The surface this nanobody comes to cover is part helix and part loop, with hydrophobic side chains set among glutamines and charged residues. It belongs to a reverse transcriptase zinc-binding domain-containing protein from Sordariomycetes.

The target sequence is: MDLSKRHSAILVQLRTEKIGLRDFLFKRKVPDITDPKCSCGERRQTVLHVLFQCRQFKDLRNQELGRIPGRGNLRAVLNKRKTAIKAIRFIEQTQILGQFRIER

The starting nanobody is: QVQLVESGGALVQPGGSLRLSCAASGFTVSSYYMRWYRQAPGKEREWVAGMFGRTGVISYEDSVKGRFTISRDDARNTVYLQMNSLKPEDTAVYYCNVNIYGEYWGQGTQVTVSS

A model of the two together, with the target as the first chain:
């Protein structure tokens, strides 16, 4: 899969779930992260939640992911070039991760 | 440093309107996902609306869709929430929010809808 350096890094983070979401940050005991809850009200802000479930991103998700094969299944989406690229672009546009490197 | 200051909250009768402002400093609002949240007494903070800086995509929580409008003024580095057809259940402290290496919140502005 030929991806930019930045997109490849995002893909690795999504696949490993070692990513700047509250579920992971809470497990890493990052200061000021006192629970894994998503601000949408869901118990855990996980990769699965952000990509396919979080209502805050519903309109962006429909625009960027649409009716991709395997929607709702992390492995199916992240292991195919076309759907993985869409997931990466979606995650970038949420800026949930890009905030850690915004000025770069 | 990142700062957010909400203003415009007031006491208003049902059916009324208010415009909330979120003045931002330390970053450019047009570059980030800016969100409004609210917290009613005894309840958890809930998402209300968001505006994605890069795409311009706007999203609303279902209960406010059609009544609330999020917008921004890039020259003033300020995000707005126009709230129309206000109902008693809209009573809450309203917060704006951005995530820049962690979440940042303003102090909140109180909206009370009461007859």

Every structure here, and every gain, loss or lack of change, is a computed estimate and not a measurement. Residues are numbered sequentially along each chain, without an antibody numbering scheme. Each mutant is made from the running best and compared with it, beginning with the starting nanobody, which has no reliable placement on the target.

G102V, in the binder's CDR3, ranks lower than the start. Neither the glycine nor the valine version settles into a dependable pose, so there are no contacts to explain the difference.

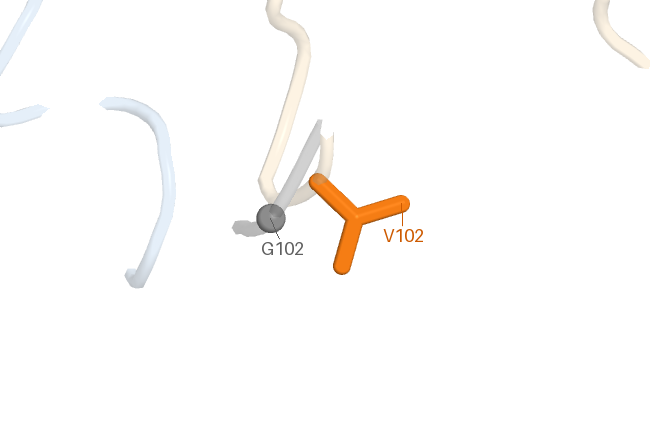
G102V, with the old side chain gray and the new one orange; target residues, blue in the close-ups, are too distant to appear here. Throughout, dashed lines are the polar contacts of just the one model drawn; only those that persist from model to model count as bonds in the text.

I100F and Y101R, made together in CDR3, give far stronger predicted binding. The nanobody now takes a defined position, with its F100 grazing target G98 and its R101 brushing target G98, F100 and R101. Such light contacts hardly explain so large a gain, and neither replacement can be credited alone. Both are carried forward.

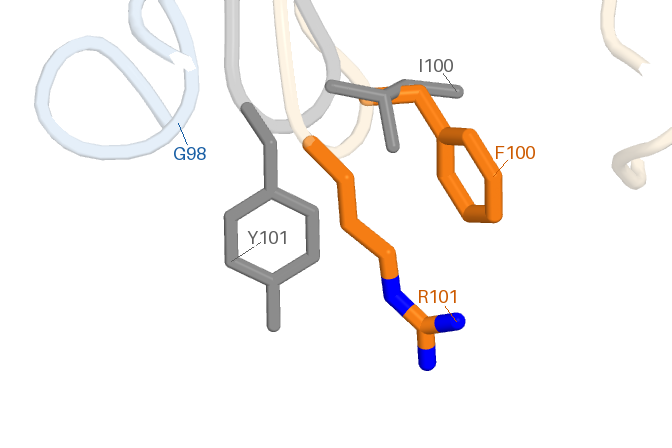
I100F and Y101R beside target G98, with the old binder laid onto the new pose.

G102L is computed to be unfavorable. The binder's glycine makes a backbone-to-backbone hydrogen bond with target G98, whereas leucine only skims target G98 and Q99. Binder N99 loses its packing on both, and binder E103 its backbone bond to Q99. Binder R35 gains a hydrogen bond to target S39, apparently too little to offset a loosened CDR3.

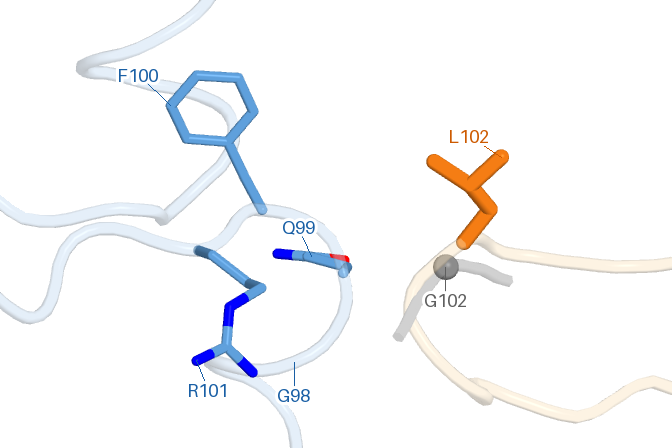
G102L next to target G98, Q99, F100 and R101.

N99E is expected to reduce affinity greatly. The binder's asparagine, in CDR3, rests against target G98 and Q99, and with glutamate the pose becomes uncertain. A longer, charged side chain may fit poorly so close to this loop.

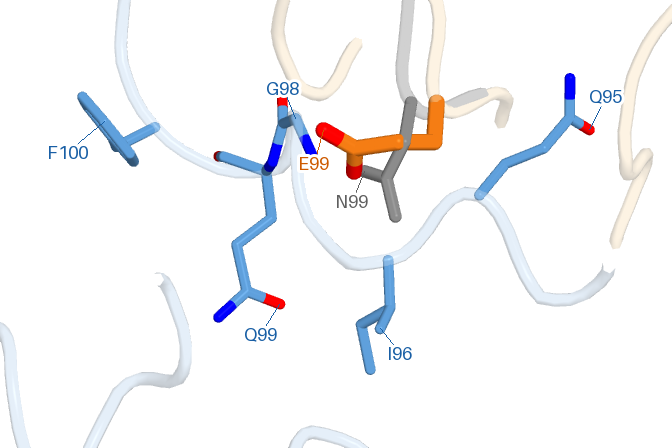
N99E with target Q95, I96, G98, Q99 and F100.

Combining F52L in CDR2 with N99Y yields a poorer predicted binder. Leucine keeps the phenylalanine's contact with target L60 but gives up target F57, and binder T55 comes off L60. The tyrosine lies against target I96 and Q99 in place of G98 and Q99. Thinner hydrophobic packing is a plausible cause, though either replacement could be responsible.

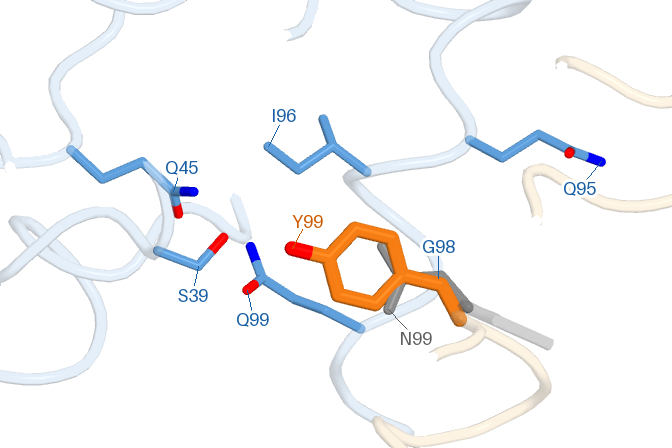
N99Y among target S39, Q45, Q95, I96, G98 and Q99.

N99R ranks far lower. The asparagine's packing on target G98 and Q99 again gives way to an unsettled complex. Since both charges fare badly, the trouble is probably length or the burial of a charge, whatever its sign.

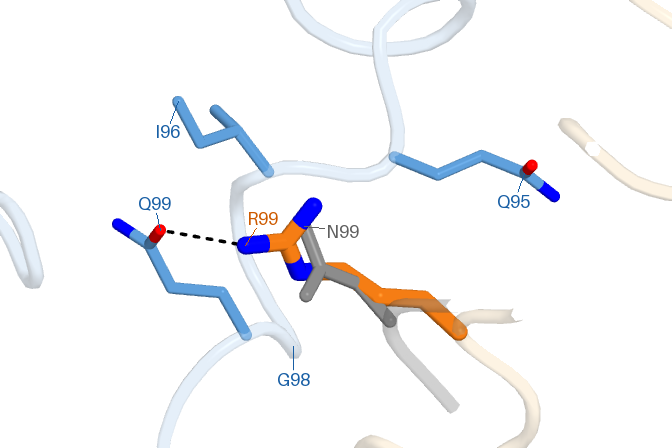
N99R facing target Q95, I96, G98 and Q99.

I58L, in CDR2, leaves predicted binding essentially unchanged. Either isomer makes only glancing contact with target D59, so there seems little to gain or lose by moving the branch point. The running best keeps isoleucine.

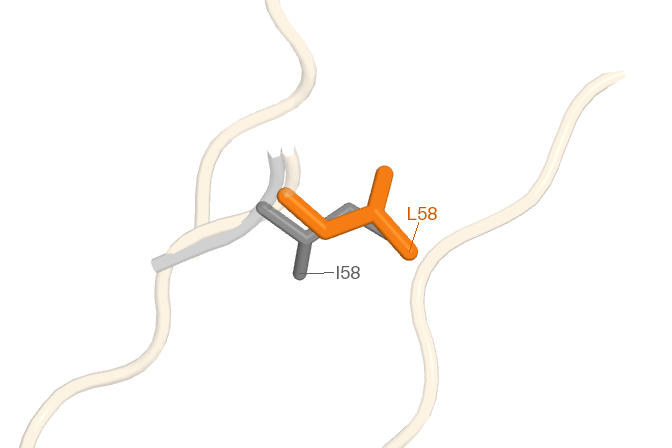
I58L, with no target residue near enough to be drawn.

With R54K in CDR2 and G102V in CDR3, predicted binding is much weaker. Beforehand, binder R54 just reaches target Q93 and binder G102 bonds to the backbone of target G98; afterward, no pose can be trusted. Valine is a suspect, given its earlier result alone, but the lysine may contribute.

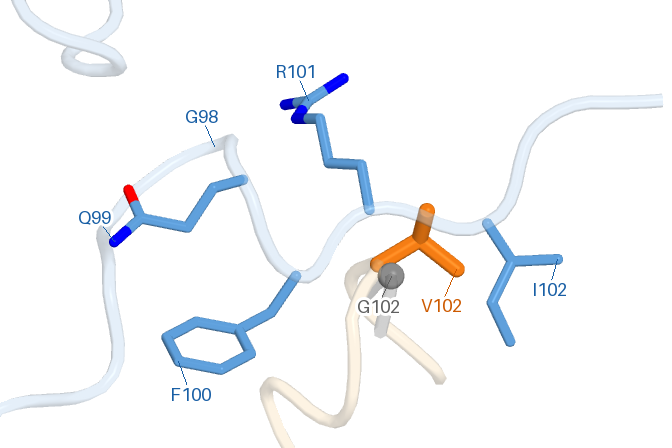
G102V alongside target G98, Q99, F100, R101 and I102.

The CDR2 pair F52L and V57F is computed to be strongly unfavorable. In the running best, binder F52 covers target F57 and L60, while binder V57 sits on target D59 and L60. The mutant has no reliable placement. Shrinking one side chain and enlarging the other may spoil their joint fit around this helix.

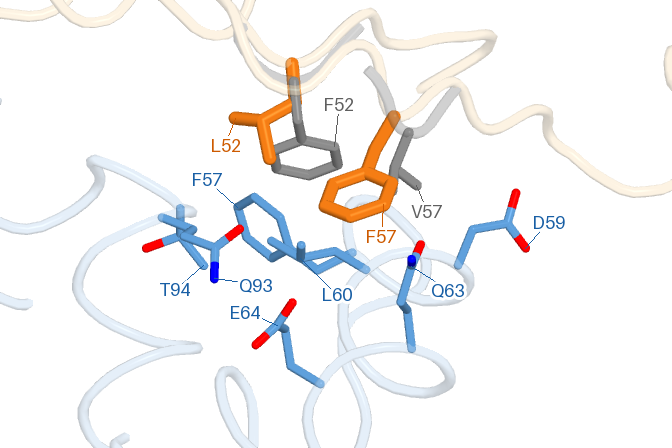
F52L and V57F with nearby target residues, including F57, D59, L60 and T94.

S31G, in CDR1, ranks about level with the running best. This position hydrogen-bonds to target Q95 through its backbone, which glycine also does. Binder T55 loses its packing on target Q93 at no evident cost, and the serine stays.

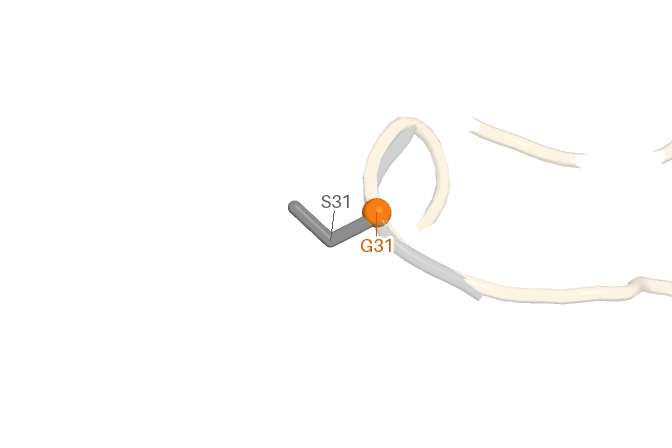
S31G, with no target residue within drawing distance.

R35Y, also in CDR1, makes a much poorer predicted binder. The arginine hydrogen-bonds to target Q56, whereas the tyrosine mutant finds no convincing pose. A rigid, bulky ring may be harder to accommodate here than a flexible chain.

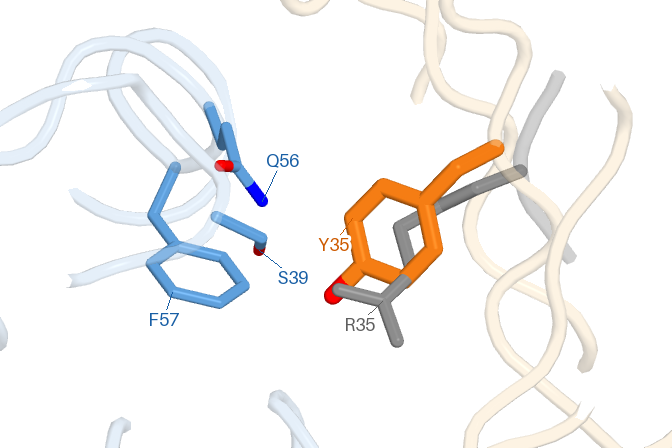
R35Y near target S39, Q56 and F57.

R35P is expected to enhance affinity greatly. Proline makes only faint contact with target Q56, giving up the arginine's hydrogen bond. Binder Y33, however, trades its bond to the Q56 backbone for one to the side chain, and now packs against it too. A compact residue at 35 may leave room for this arrangement, which tyrosine would not. This mutant becomes the running best.

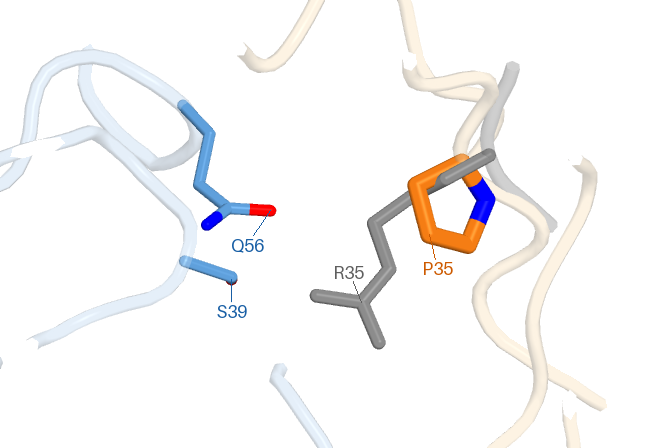
R35P beside target S39 and Q56.

F52M together with G102E ranks far lower. The replacements alter both the binder ring that lies on target F57 and L60 and the glycine bonded to target G98, and the complex loses its defined arrangement. Their separate shares cannot be told apart.

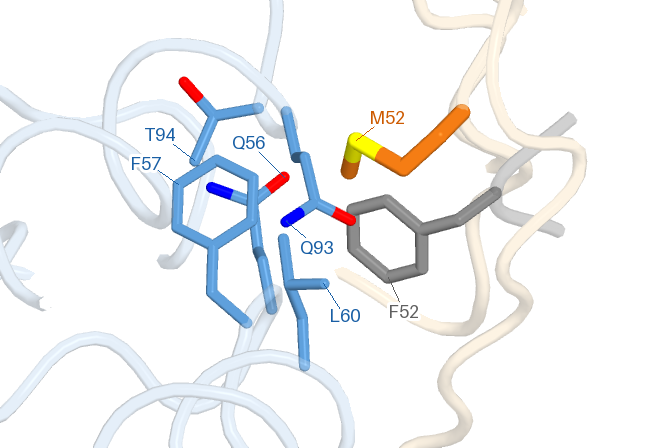
F52M with target Q56, F57, L60, Q93 and T94.

F52G on its own leaves predicted binding far weaker. Where phenylalanine packs against target F57 and L60, glycine holds no lasting contact. This single replacement is the clearest sign that the hydrophobic patch needs a substantial side chain over it.

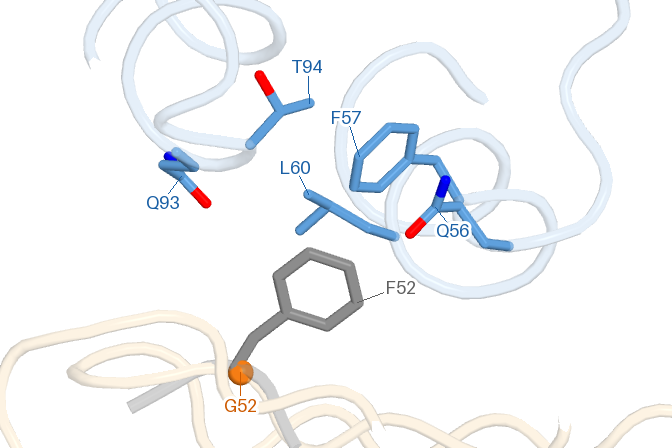
F52G opposite target Q56, F57, L60, Q93 and T94.

G102L, now made in the presence of P35, ranks higher and becomes the running best. The pose shifts, and in place of the glycine's backbone bond to target G98, leucine packs against target R22, K37 and S39, plausibly using the aliphatic stretches of the basic side chains. Binder V2, F27 and Y32 gather on target I102. In exchange, binder Y32 leaves target Q95, and binder Y33 loses its packing on target F57 and its backbone bond to Q95. The earlier, unfavorable G102L mutant differs only at position 35, where arginine bonds to target S39, so removing that arginine may open the site to leucine.

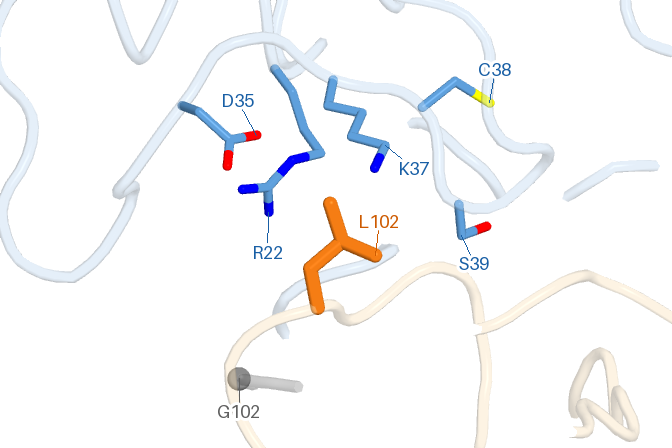
G102L with target R22, D35, K37, C38 and S39, the old binder laid onto the new pose.

Y32F, in CDR1, is computed to be highly unfavorable. The tyrosine lies on target I102 and hydrogen-bonds to the backbone of target E103, while phenylalanine merely grazes target Q95 and R101. Only a hydroxyl is removed, which suggests that its bond holds the ring in place.

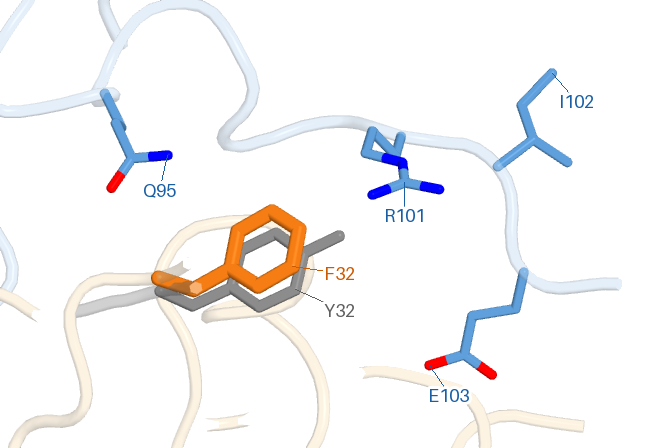
Y32F among target Q95, R101, I102 and E103.

Predicted binding is much weaker with F100V. In the running best, binder F100 nestles among target Q56, F57, I96 and Q99, but valine keeps no steady contact. As the pose moves, binder Y32 loses its bond to target E103, binder W47 its bond to target Q56, and binder F52 its packing on target T94. New hydrogen bonds, from binder Y33 to target Q95 and binder Y37 to target Q56, do not compensate, and binder R101 approaches the like-charged target R101. Valine is probably too short to bridge helix and loop.

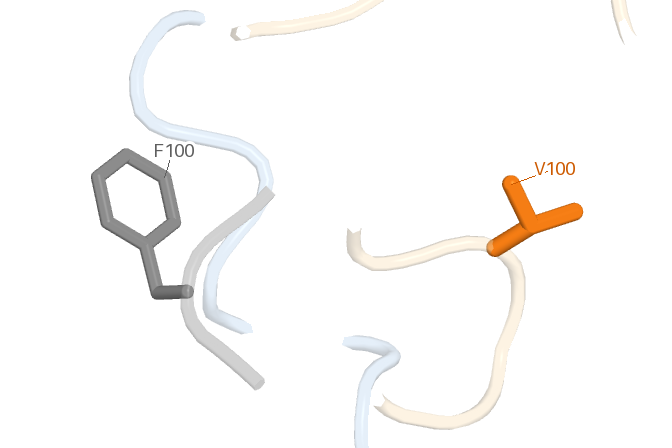
F100V, with the old binder laid onto the new pose and no target residue close enough to draw.

F52E with F100L is expected to reduce affinity sharply. Binder F52 packs on target F57, L60 and T94, and binder F100 on the adjoining surface around target F57 and I96. Without these rings no dependable pose remains. A carboxylate would suit that hydrophobic patch poorly, though the leucine's own effect is not isolated.

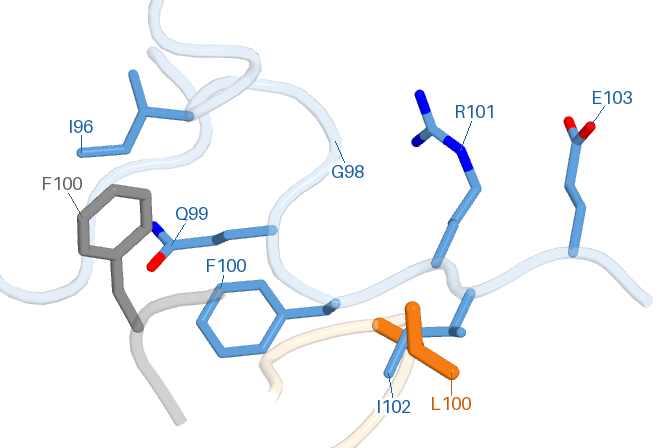
F100L laid onto the earlier design's pose, with target residues including I96, G98, Q99 and I102.

L102V ranks far lower. The shorter, beta-branched valine retains none of the leucine's contacts with target R22, K37 and S39. The pose shifts, and binder V2, F27 and Y32 all leave target I102, although binder Y33 regains target F57 and Q95 and binder Y37 bonds to target Q56. Leucine's reach appears to support the whole orientation.

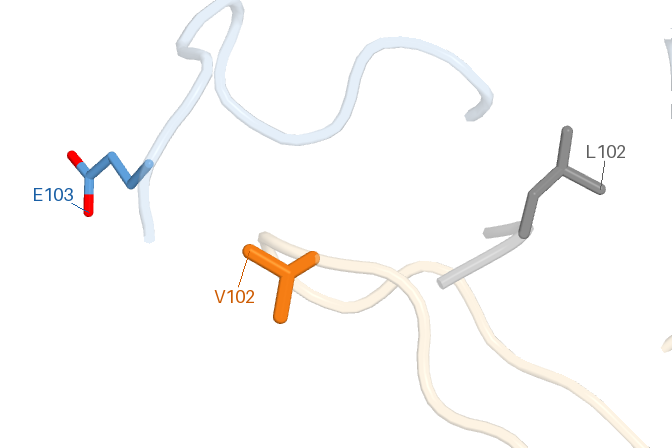
L102V and target E103, with the old binder laid onto the new pose.

The best design overall carries R35P, I100F, Y101R and G102L. It ranks far higher than the start, and its interface is predicted with confidence.

Its sequence is: QVQLVESGGALVQPGGSLRLSCAASGFTVSSYYMPWYRQAPGKEREWVAGMFGRTGVISYEDSVKGRFTISRDDARNTVYLQMNSLKPEDTAVYYCNVNFRLEYWGQGTQVTVSS

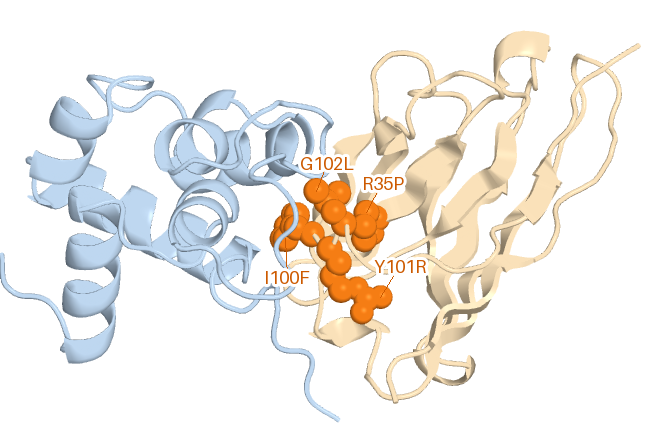
The whole final complex, with the target pale blue, the binder pale orange and the side chains that differ from the start as orange spheres.

The predictions favor a binder that covers the hydrophobic surface around target F57 with aromatic rings: phenylalanine at binder position 52, extending to target L60 and T94, and phenylalanine at 100, extending to target I96 and Q99. They favor tyrosine at 32, which bonds to the backbone of target E103 and joins binder V2, F27 and V98 around target I102. Compact proline is preferred at 35, with binder Y33 and W47 engaging target Q56, and leucine at 102 helps only once that proline is present. Modelled salt bridges from binder E44, E61 and E103 to target K37, R55 and R22, respectively, add to the interface, though no mutant tests them.

Conservative or small replacements at binder positions 58 and 31 make little difference in the earlier pose. The predictions argue against small side chains at 52 or 100, loss of the hydroxyl at 32, tyrosine at 35, long charged residues at 99 and valine at 102.